# Reshaping a helical minibinder against a BRO family protein

The starting design is a helical minibinder of 94 residues. Its target is a BRO family protein from Eubacteriales, possibly just one domain of it.

Target sequence: MSNIEQYNSDIFGKIKNINEYGQEFWYARELAKILEYTKWGNFKKVIDKAKEASNNSDIDVLDHYADVSKMVQLGSGSERKIEDIMLSRYACYIIVQNADSRKKVVALGRGSCFIFNY

Starting design: MSEEKLSEEKKKEIIKILDEMIDLLEKNQKVKQAENLSMVFEELLEELKENKGPSKEDFEFMLEVVKEYREKYGDIELLDKLIEKLEKIVKIFN

Predicted complex (target, then binder):
């Protein structure tokens, strides 16, 4: 097992969350960072393509892509609402398939077990 | 010229300034404050592109936040640049 494969698996696992029903999910803003998207707007376009691909496969998008709002703490009781998306493991896979393949992390994600680590 | 065209020119100017601020924060990724600021500025940028705000008051609020960060955390160069850019955005709304 190469150090690169172990490192990529650790990164994806480190941003995994578990909801109140025991289901795993990922925040899209965190996935964008590990896929090396520096602009959120560009990553949102990738997500839109993934949603379109999911619809074409008769997958219920609401089961895999859930829009959420969260509050970012800014100090002194200050906070600001931002939008994010809760992603299933399947959604993460489709997003990686629709991401820019020239990025090293994306290429490894497509051909590695870090998304399908079961 | 219509008010909508003038408003679009101001919107494009604000978008450019926000992009510059996000780039500055990316270059200073070792600063914990940079992540929270970047998420908020990226959200404000998307709201602006989608014509869902933000207001002058949203930017005045962020200006106050960054001024408090400067006082608390001491990364003066980054925060000075962010303050300058936020002040420019607030003036565009005037």
């Amino acid at each position: 097992m190469s150090n690169i494969e172990q490192y990529n698996s650790d990164i994806f696992g480190k941003i995994k969350n578990i909801n109140e029903y025991g289901q795993e999910f990922w925040y899209a803003r965190e996935l964008a960072k590990i896929l090396e998207y520096t602009k959120w707007g560009n990553f949102k376009k990738v997500i839109d393509k993934a949603k379109e691909a999911s619809n074409n496969s008769d997958i219920d998008v609401l089961d895999h892509y859930a829009d959420v709002s969260k509050m970012v703490q800014l100090g002194s009781g200050s906070e600001r609402k931002i939008e994010d998306i809760m992603l299933s493991r399947y959604a993460c896979y489709i997003i990686v398939q629709n991401a820019d393949s020239r990025k090293k992390v994306v290429a490894l994600g497509r051909g590695s077990c870090f998304i399908f680590n079961y | 010229m219509s008010e909508e065209k003038l408003s679009e020119e101001k919107k494009k100017e604000i978008i450019k300034i926000l992009d510059e601020m996000i780039d500055l924060l990316e270059k200073n990724q070792k600063v914990k404050q940079a992540e929270n600021l970047s998420m908020v500025f990226e959200e404000l940028l998307e709201e602006l592109k989608e014509n869902k705000g933000p207001s002058k008051e949203d930017f005045e609020f962020m200006l106050e936040v960054v001024k408090e960060y400067r006082e608390k955390y001491g990364d003066i160069e980054l925060l000075d640049k962010l303050i300058e850019k936020l002040e420019k955005i607030v003036k565009i709304f005037n």

The binder's helix 2 forms the middle of the interface, touching the target's Trp40, Val72 and Ile82. Helix 1 meets the target loop bearing Thr38 and Lys39, while helix 3 covers the target's Leu74. Acidic binder residues pair with the target's Arg29, Lys39, Lys44 and Arg80.

All structures and binding changes here are computed predictions, with nothing measured. Each round modifies the parent, meaning the best design so far.

## Helices 2 and 3 against the target's strands

In this binder, arginine in place of Glu42 and threonine in place of Val65 sharply reduce predicted binding. The variant cannot be placed reliably on the target. In the parent, Glu42 rests on the target's Trp40 and hydrogen-bonds to its backbone, while Val65 touches the target's Leu74. Reversing a charge beside a basic surface may be costly, as may making a nonpolar contact polar.

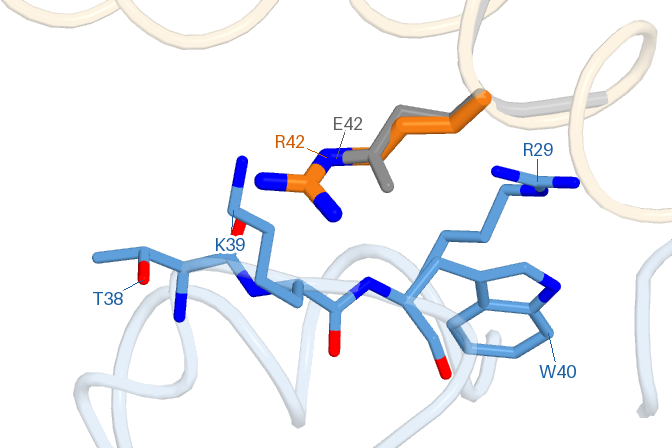
Arginine in place of Glu42, overlaid on the parent's pose near the target's Arg29 and Trp40, with the old side chain gray, the new one orange and target residues blue. The close-ups each come from a single predicted structure, whose polar contacts are dashed; the discussion ignores those that don't recur across predictions.

Phenylalanine in place of Asn36, isoleucine in place of Glu46 and aspartate in place of Glu47 push predicted binding far downward. Again no dependable pose emerges. The replacements put at risk Asn36's hydrogen bond to the backbone of target Gln73, and the glutamates' salt bridges to target Lys44 and Arg80.

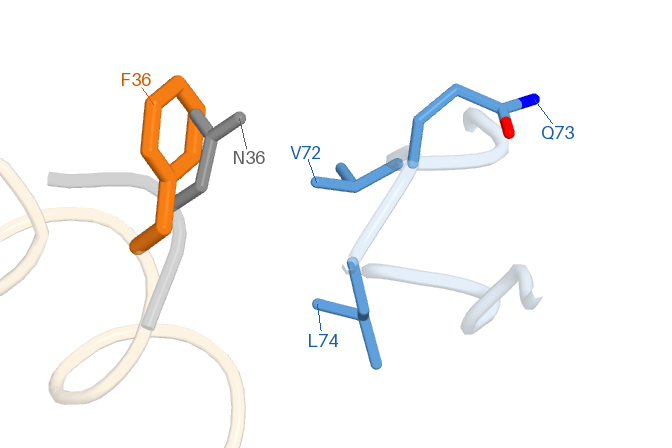
Phenylalanine in place of Asn36, with the target's Val72, Gln73 and Leu74.

Grafting glutamine in place of Asp23 and leucine in place of Tyr69 onto the parent loosens its modelled grip. Position 23 gives up its salt bridge to target Lys39. Leucine, lacking tyrosine's hydroxyl and reach, only grazes target Leu74 and cannot hydrogen-bond to its backbone. The binder's Val40 also loses contact with target Val72 and Leu74, suggesting the disturbance spreads inward.

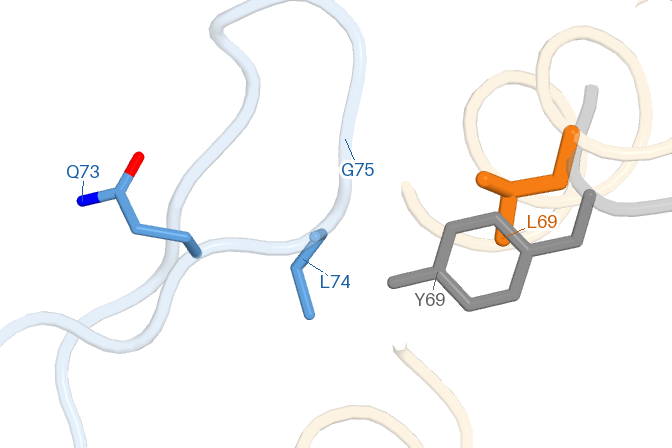
Leucine in place of Tyr69, with the target's Gln73, Leu74 and Gly75.

Introduced together, glutamine in place of Asn36, phenylalanine in place of Leu44 and aspartate in place of Glu68 are roughly neutral for predicted binding. Gln36 still touches target Val72 but drops the backbone hydrogen bond, and Asp68 loses a faint contact with target Ser76. Phe44 rests more fully against target Arg80, which may compensate. The parent stays.

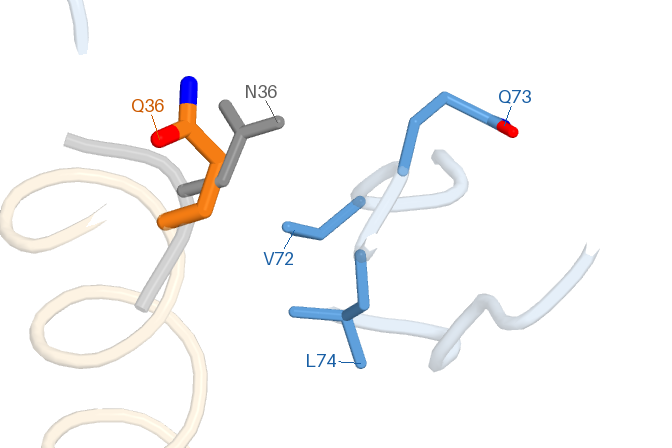
Glutamine in place of Asn36, with the target's Val72, Gln73 and Leu74.

## The charged rim and Trp40

In this binder, asparagine in place of Asp23 and serine in place of Glu47 greatly reduce expected binding. Asn23 holds target Lys39 by a hydrogen bond instead of a salt bridge, and the short Ser47 no longer reaches target Arg80. Removing negative charge opposite these basic residues is the likely cost.

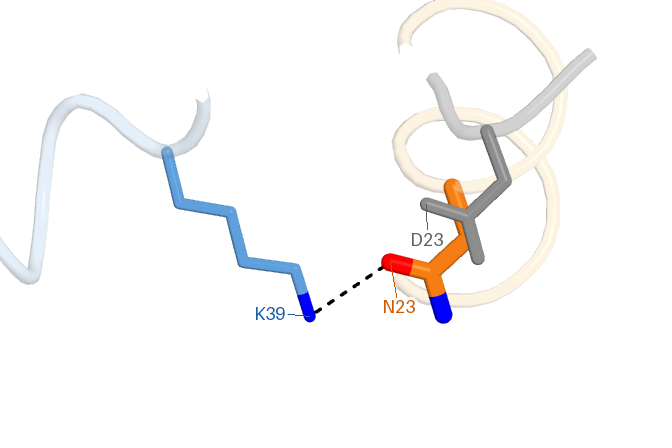
Asparagine in place of Asp23, with the target's Lys39.

Glutamate in place of Asp19, with phenylalanine in place of Glu46, pushes computed binding steeply downward. Glu19 keeps the charge yet loses the salt bridge to target Lys39, so side-chain length may matter. Phe46 lies against target Lys44 without pairing with its charge, and the binder's Glu50 loses its bridge to that lysine too.

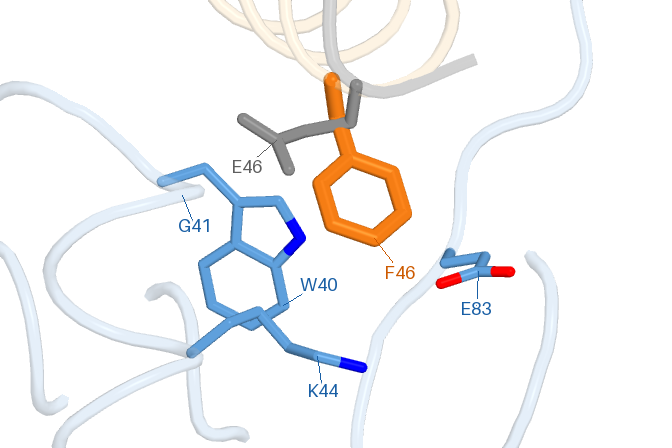
Phenylalanine in place of Glu46, with the target's Trp40, Gly41 and Lys44.

Grafting on tyrosine in place of Glu42 and histidine in place of Glu68 loosens the predicted grip considerably. Tyr42 spreads over the target's Lys39, Trp40 and Gly41, and His68 hydrogen-bonds to target Ser76. However, the bond to Trp40's backbone disappears, as do salt bridges from the binder's Asp19 and Glu50. The added contacts seem a poor exchange for these polar ones.

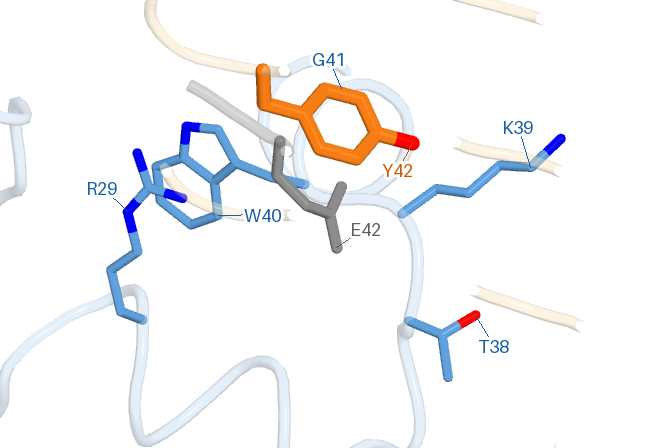
Tyrosine in place of Glu42, with the target's Lys39, Trp40 and Gly41.

## The Leu74 patch and the center of helix 2

Introduced together, methionine in place of Leu44, tryptophan in place of Phe61 and glutamate in place of Tyr69 are a setback for predicted binding. Met44, like leucine, only brushes target Arg80, while Trp61 extends its contacts to that arginine. Glu69 leaves target Leu74 for Gly75 and Ser76. As with leucine at 69, losing tyrosine's hold on Leu74 may contribute.

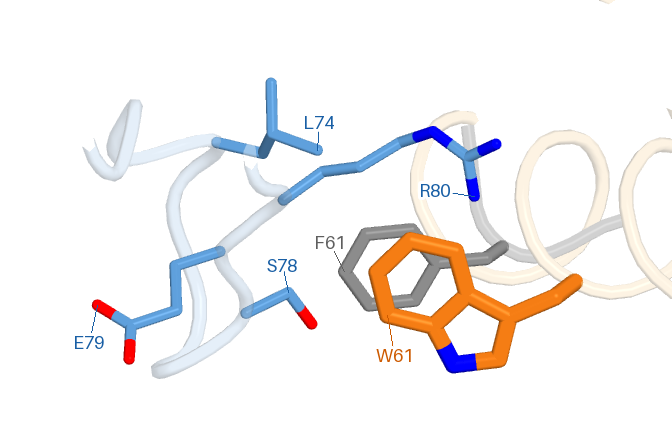
Tryptophan in place of Phe61, with the target's Leu74, Ser78 and Arg80.

In this binder, arginine in place of Glu42, aspartate in place of Glu43 and arginine in place of Met62 severely reduce predicted binding. The pose becomes too uncertain to read. The parent's Glu43 reaches target Arg29 and the backbone of target Glu83, a span aspartate may not manage. The arginines bring positive charge toward a basic site, one displacing a nonpolar partner of target Leu74.

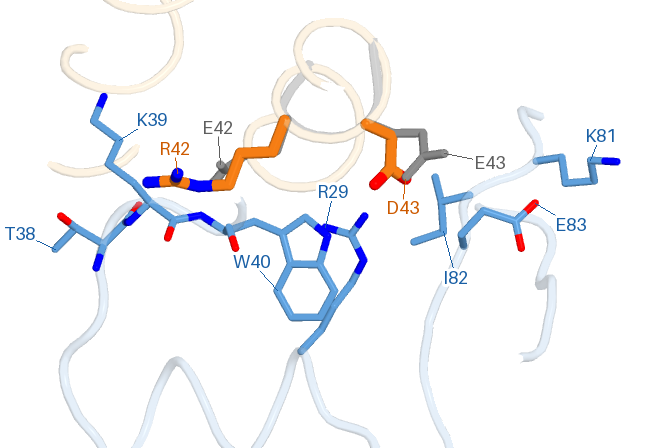
Aspartate in place of Glu43 and arginine in place of Glu42, overlaid on the parent's pose near the target's Arg29, Trp40 and Glu83.

Serine in place of Asn36 and aspartate in place of Val65 push modelled binding far downward. Ser36 keeps the backbone bond to target Gln73 but leaves Val72. Asp65 hydrogen-bonds to target Ser76 while still touching Leu74, from which the binder's Val40 and Tyr69 withdraw. A charge plausibly disrupts this nonpolar cluster.

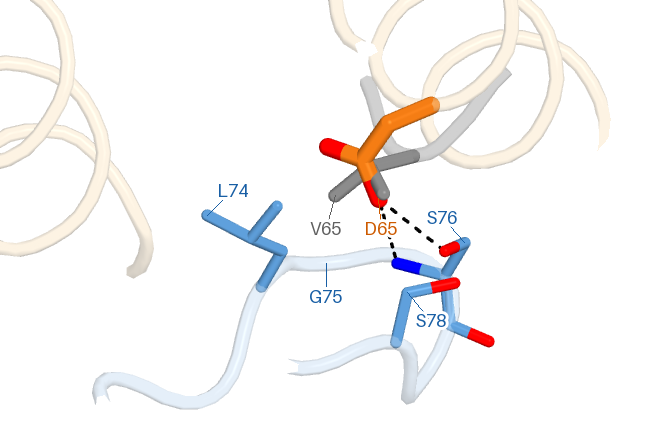
Aspartate in place of Val65, with the target's Leu74, Gly75 and Ser76.

Grafting on leucine in place of Val40 and glutamine in place of Glu68 greatly loosens the expected grip. No trustworthy pose results. The parent's Val40 nestles among target Val72, Leu74 and Arg80, whereas Glu68 hardly touches anything. Crowding by the larger leucine is therefore a reasonable guess, though unproven.

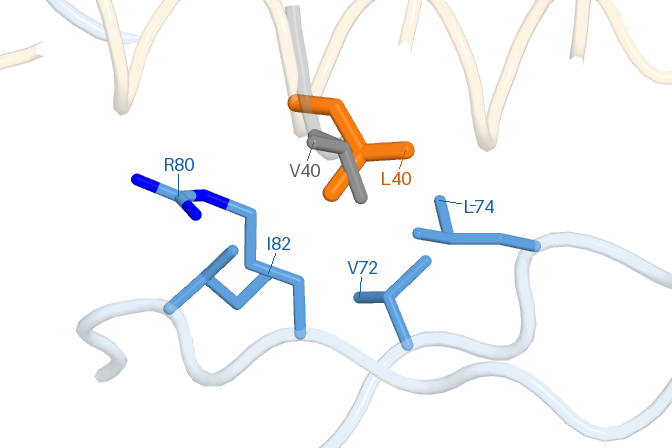
Leucine in place of Val40, with the target's Val72, Leu74 and Arg80.

## Helix 2 beside Thr38 and Arg29

Introduced together, lysine in place of Ser38 and aspartate in place of Glu42 are an improvement for predicted binding. Ser38 had no stable partner, but the longer lysine lies against target Thr38 and hydrogen-bonds to its backbone. Asp42 preserves the negative charge and both interactions with target Trp40. The binder's Glu46 trades its salt bridge to target Lys44 for contact with Gly41. Either replacement could be responsible, and both pass into the new parent.

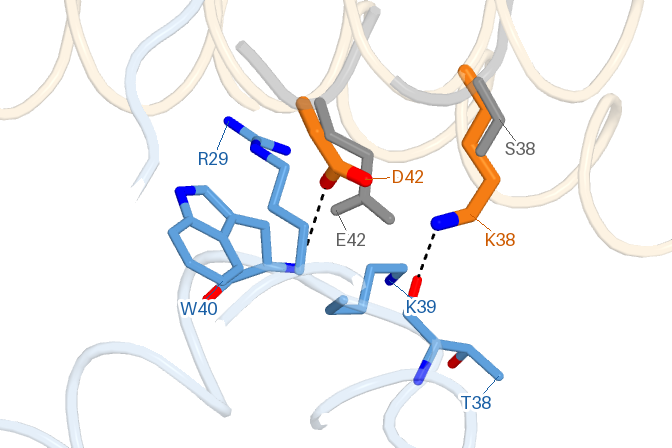
Aspartate in place of Glu42 and lysine in place of Ser38, with the target's Thr38, Lys39 and Trp40.

In this binder, leucine in place of Met39 and glutamine in place of Glu43 do not appreciably alter predicted binding. Leucine maintains the contacts with target Val72 and Ile82. Glutamine keeps glutamate's reach and its bond to the backbone of target Glu83. The salt bridge to target Arg29 becomes a hydrogen bond, perhaps offset by relief of repulsion from Glu83. Neither replacement is kept.

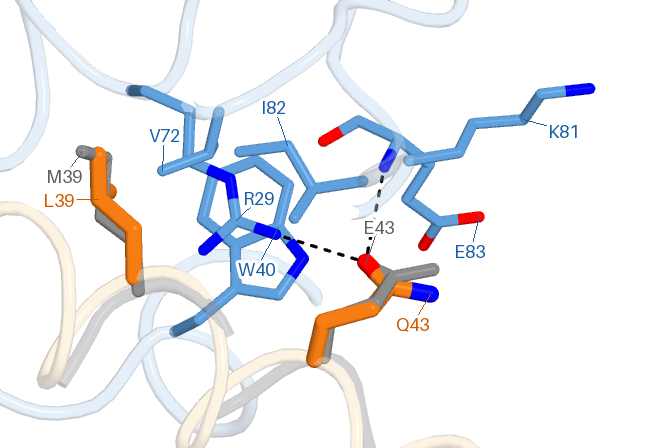
Glutamine in place of Glu43 and leucine in place of Met39, with the target's Arg29, Val72, Ile82 and Glu83.

Arginine in place of Lys38, asparagine in place of Glu47 and valine in place of Glu50 push computed binding sharply downward. Arg38 still bonds to target Thr38's backbone, though it lies less closely against that residue. Asn47 and Val50 forfeit the salt bridges to target Arg80 and Lys44, probably the heavier loss.

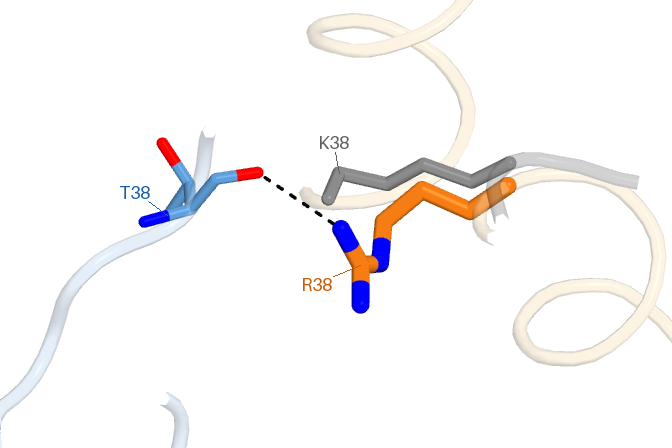
Arginine in place of Lys38, with the target's Thr38.

Grafting on arginine in place of Ile22, arginine in place of Asn36 and tyrosine in place of Glu43 drastically loosens the predicted grip. The complex has no convincing pose, so explanations are tentative. Ile22 rests on target Lys39, which could repel an arginine. The other bulky replacements may not fit where Asn36 and Glu43 meet the target's strand backbone.

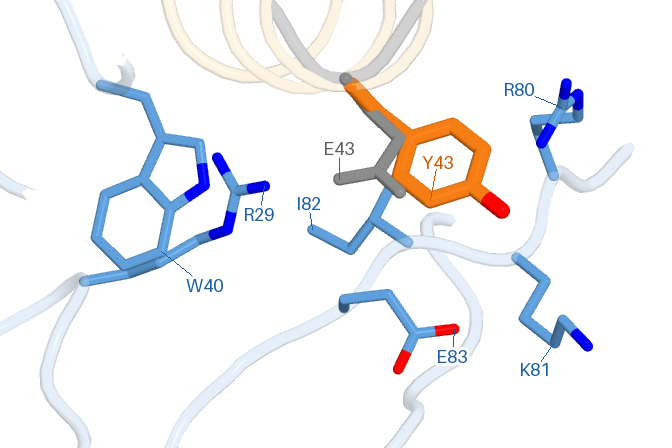
Tyrosine in place of Glu43, overlaid on the parent's pose near the target's Arg29, Ile82 and Glu83.

## Around Arg80 and Val72

Introduced together, serine in place of Met1, methionine in place of Phe61 and asparagine in place of Glu64 are an improvement for predicted binding. Positions 1 and 64 have no lasting target contact before or after. Phe61 touched target Leu74, Ser78 and Glu79, whereas the flexible methionine settles against Arg80. The binder's Met39 also gains contact with target Arg29. A better fit at 61 is plausible but not isolated, and all three replacements enter the parent.

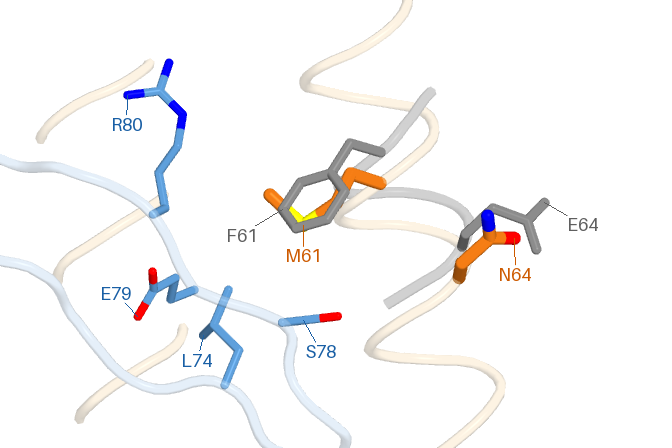
Methionine in place of Phe61 and asparagine in place of Glu64, with the target's Leu74, Ser78, Glu79 and Arg80.

In this binder, asparagine in place of Ser2 and leucine in place of Met39 leave expected binding essentially unaltered. Position 2 stays off the interface. Leu39 loses contact with target Arg29 but retains Val72 and Ile82, so either nonpolar side chain appears adequate. The parent is unchanged.

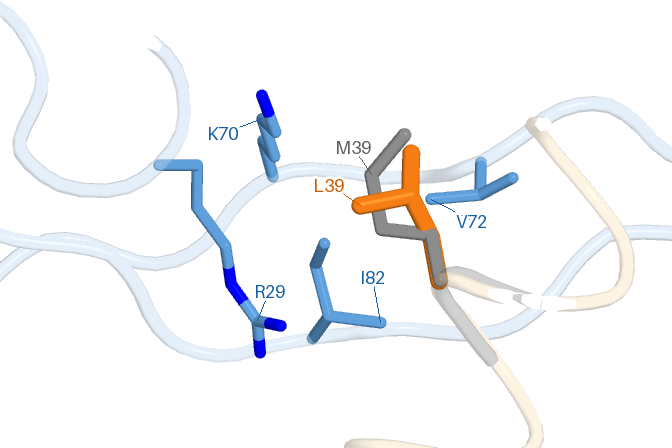
Leucine in place of Met39, with the target's Arg29, Val72 and Ile82.

Lysine in place of Asn36, with leucine in place of Met39, pushes predicted binding downward. Lys36 keeps asparagine's contacts and adds target Leu74, but Leu39 slips off target Val72 and the binder's Met61 leaves target Arg80. Since leucine was tolerated in earlier rounds, suspicion falls on the long, charged lysine or on the combination.

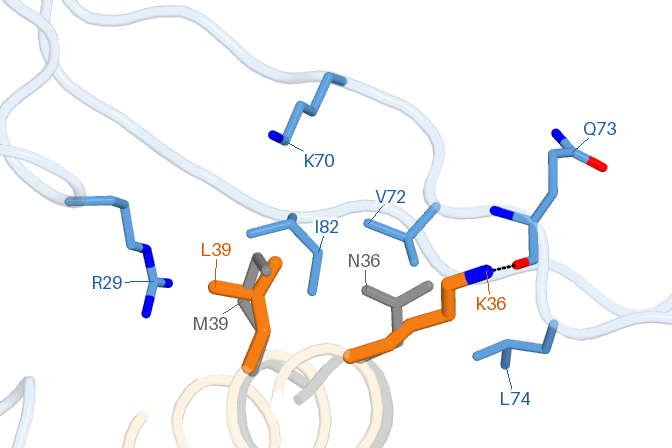
Leucine in place of Met39 and lysine in place of Asn36, with the target's Val72, Gln73, Leu74 and Ile82.

## The interface as a whole

The best design carries Ser1, Lys38, Asp42, Met61 and Asn64. It is predicted to bind far better than the starting design, with a confidently modelled interface.

Final design: SSEEKLSEEKKKEIIKILDEMIDLLEKNQKVKQAENLKMVFDELLEELKENKGPSKEDFEMMLNVVKEYREKYGDIELLDKLIEKLEKIVKIFN

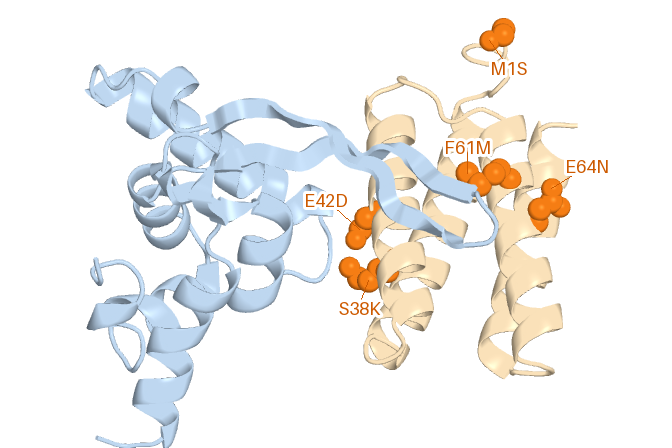
The final complex, with the target pale blue, the binder pale orange and side chains that differ from the start as orange spheres.

The predictions favor a nonpolar center: methionine or leucine at binder position 39, with Val40, Met62 and Val65, covering the target's Val72, Leu74 and Ile82. Methionine at 61 appears to suit target Arg80.

Around this center, they favor binder side chains that reach the target's backbone: Asn36 to Gln73, Lys38 to Thr38, a compact acid at 42 to Trp40, glutamate or glutamine at 43 to Glu83, and Tyr69 to Leu74. At the rim, they favor the binder's Asp19 and Asp23 opposite target Lys39, Glu47 opposite Arg80, and Glu50 opposite Lys44.

Because replacements came in groups, individual lessons remain inferences. Still, the predictions argue against neutralizing or resizing those rim acids, putting arginine or tyrosine at binder position 42, enlarging Val40, replacing Tyr69, or bringing polar side chains into the nonpolar cover over the target's Leu74.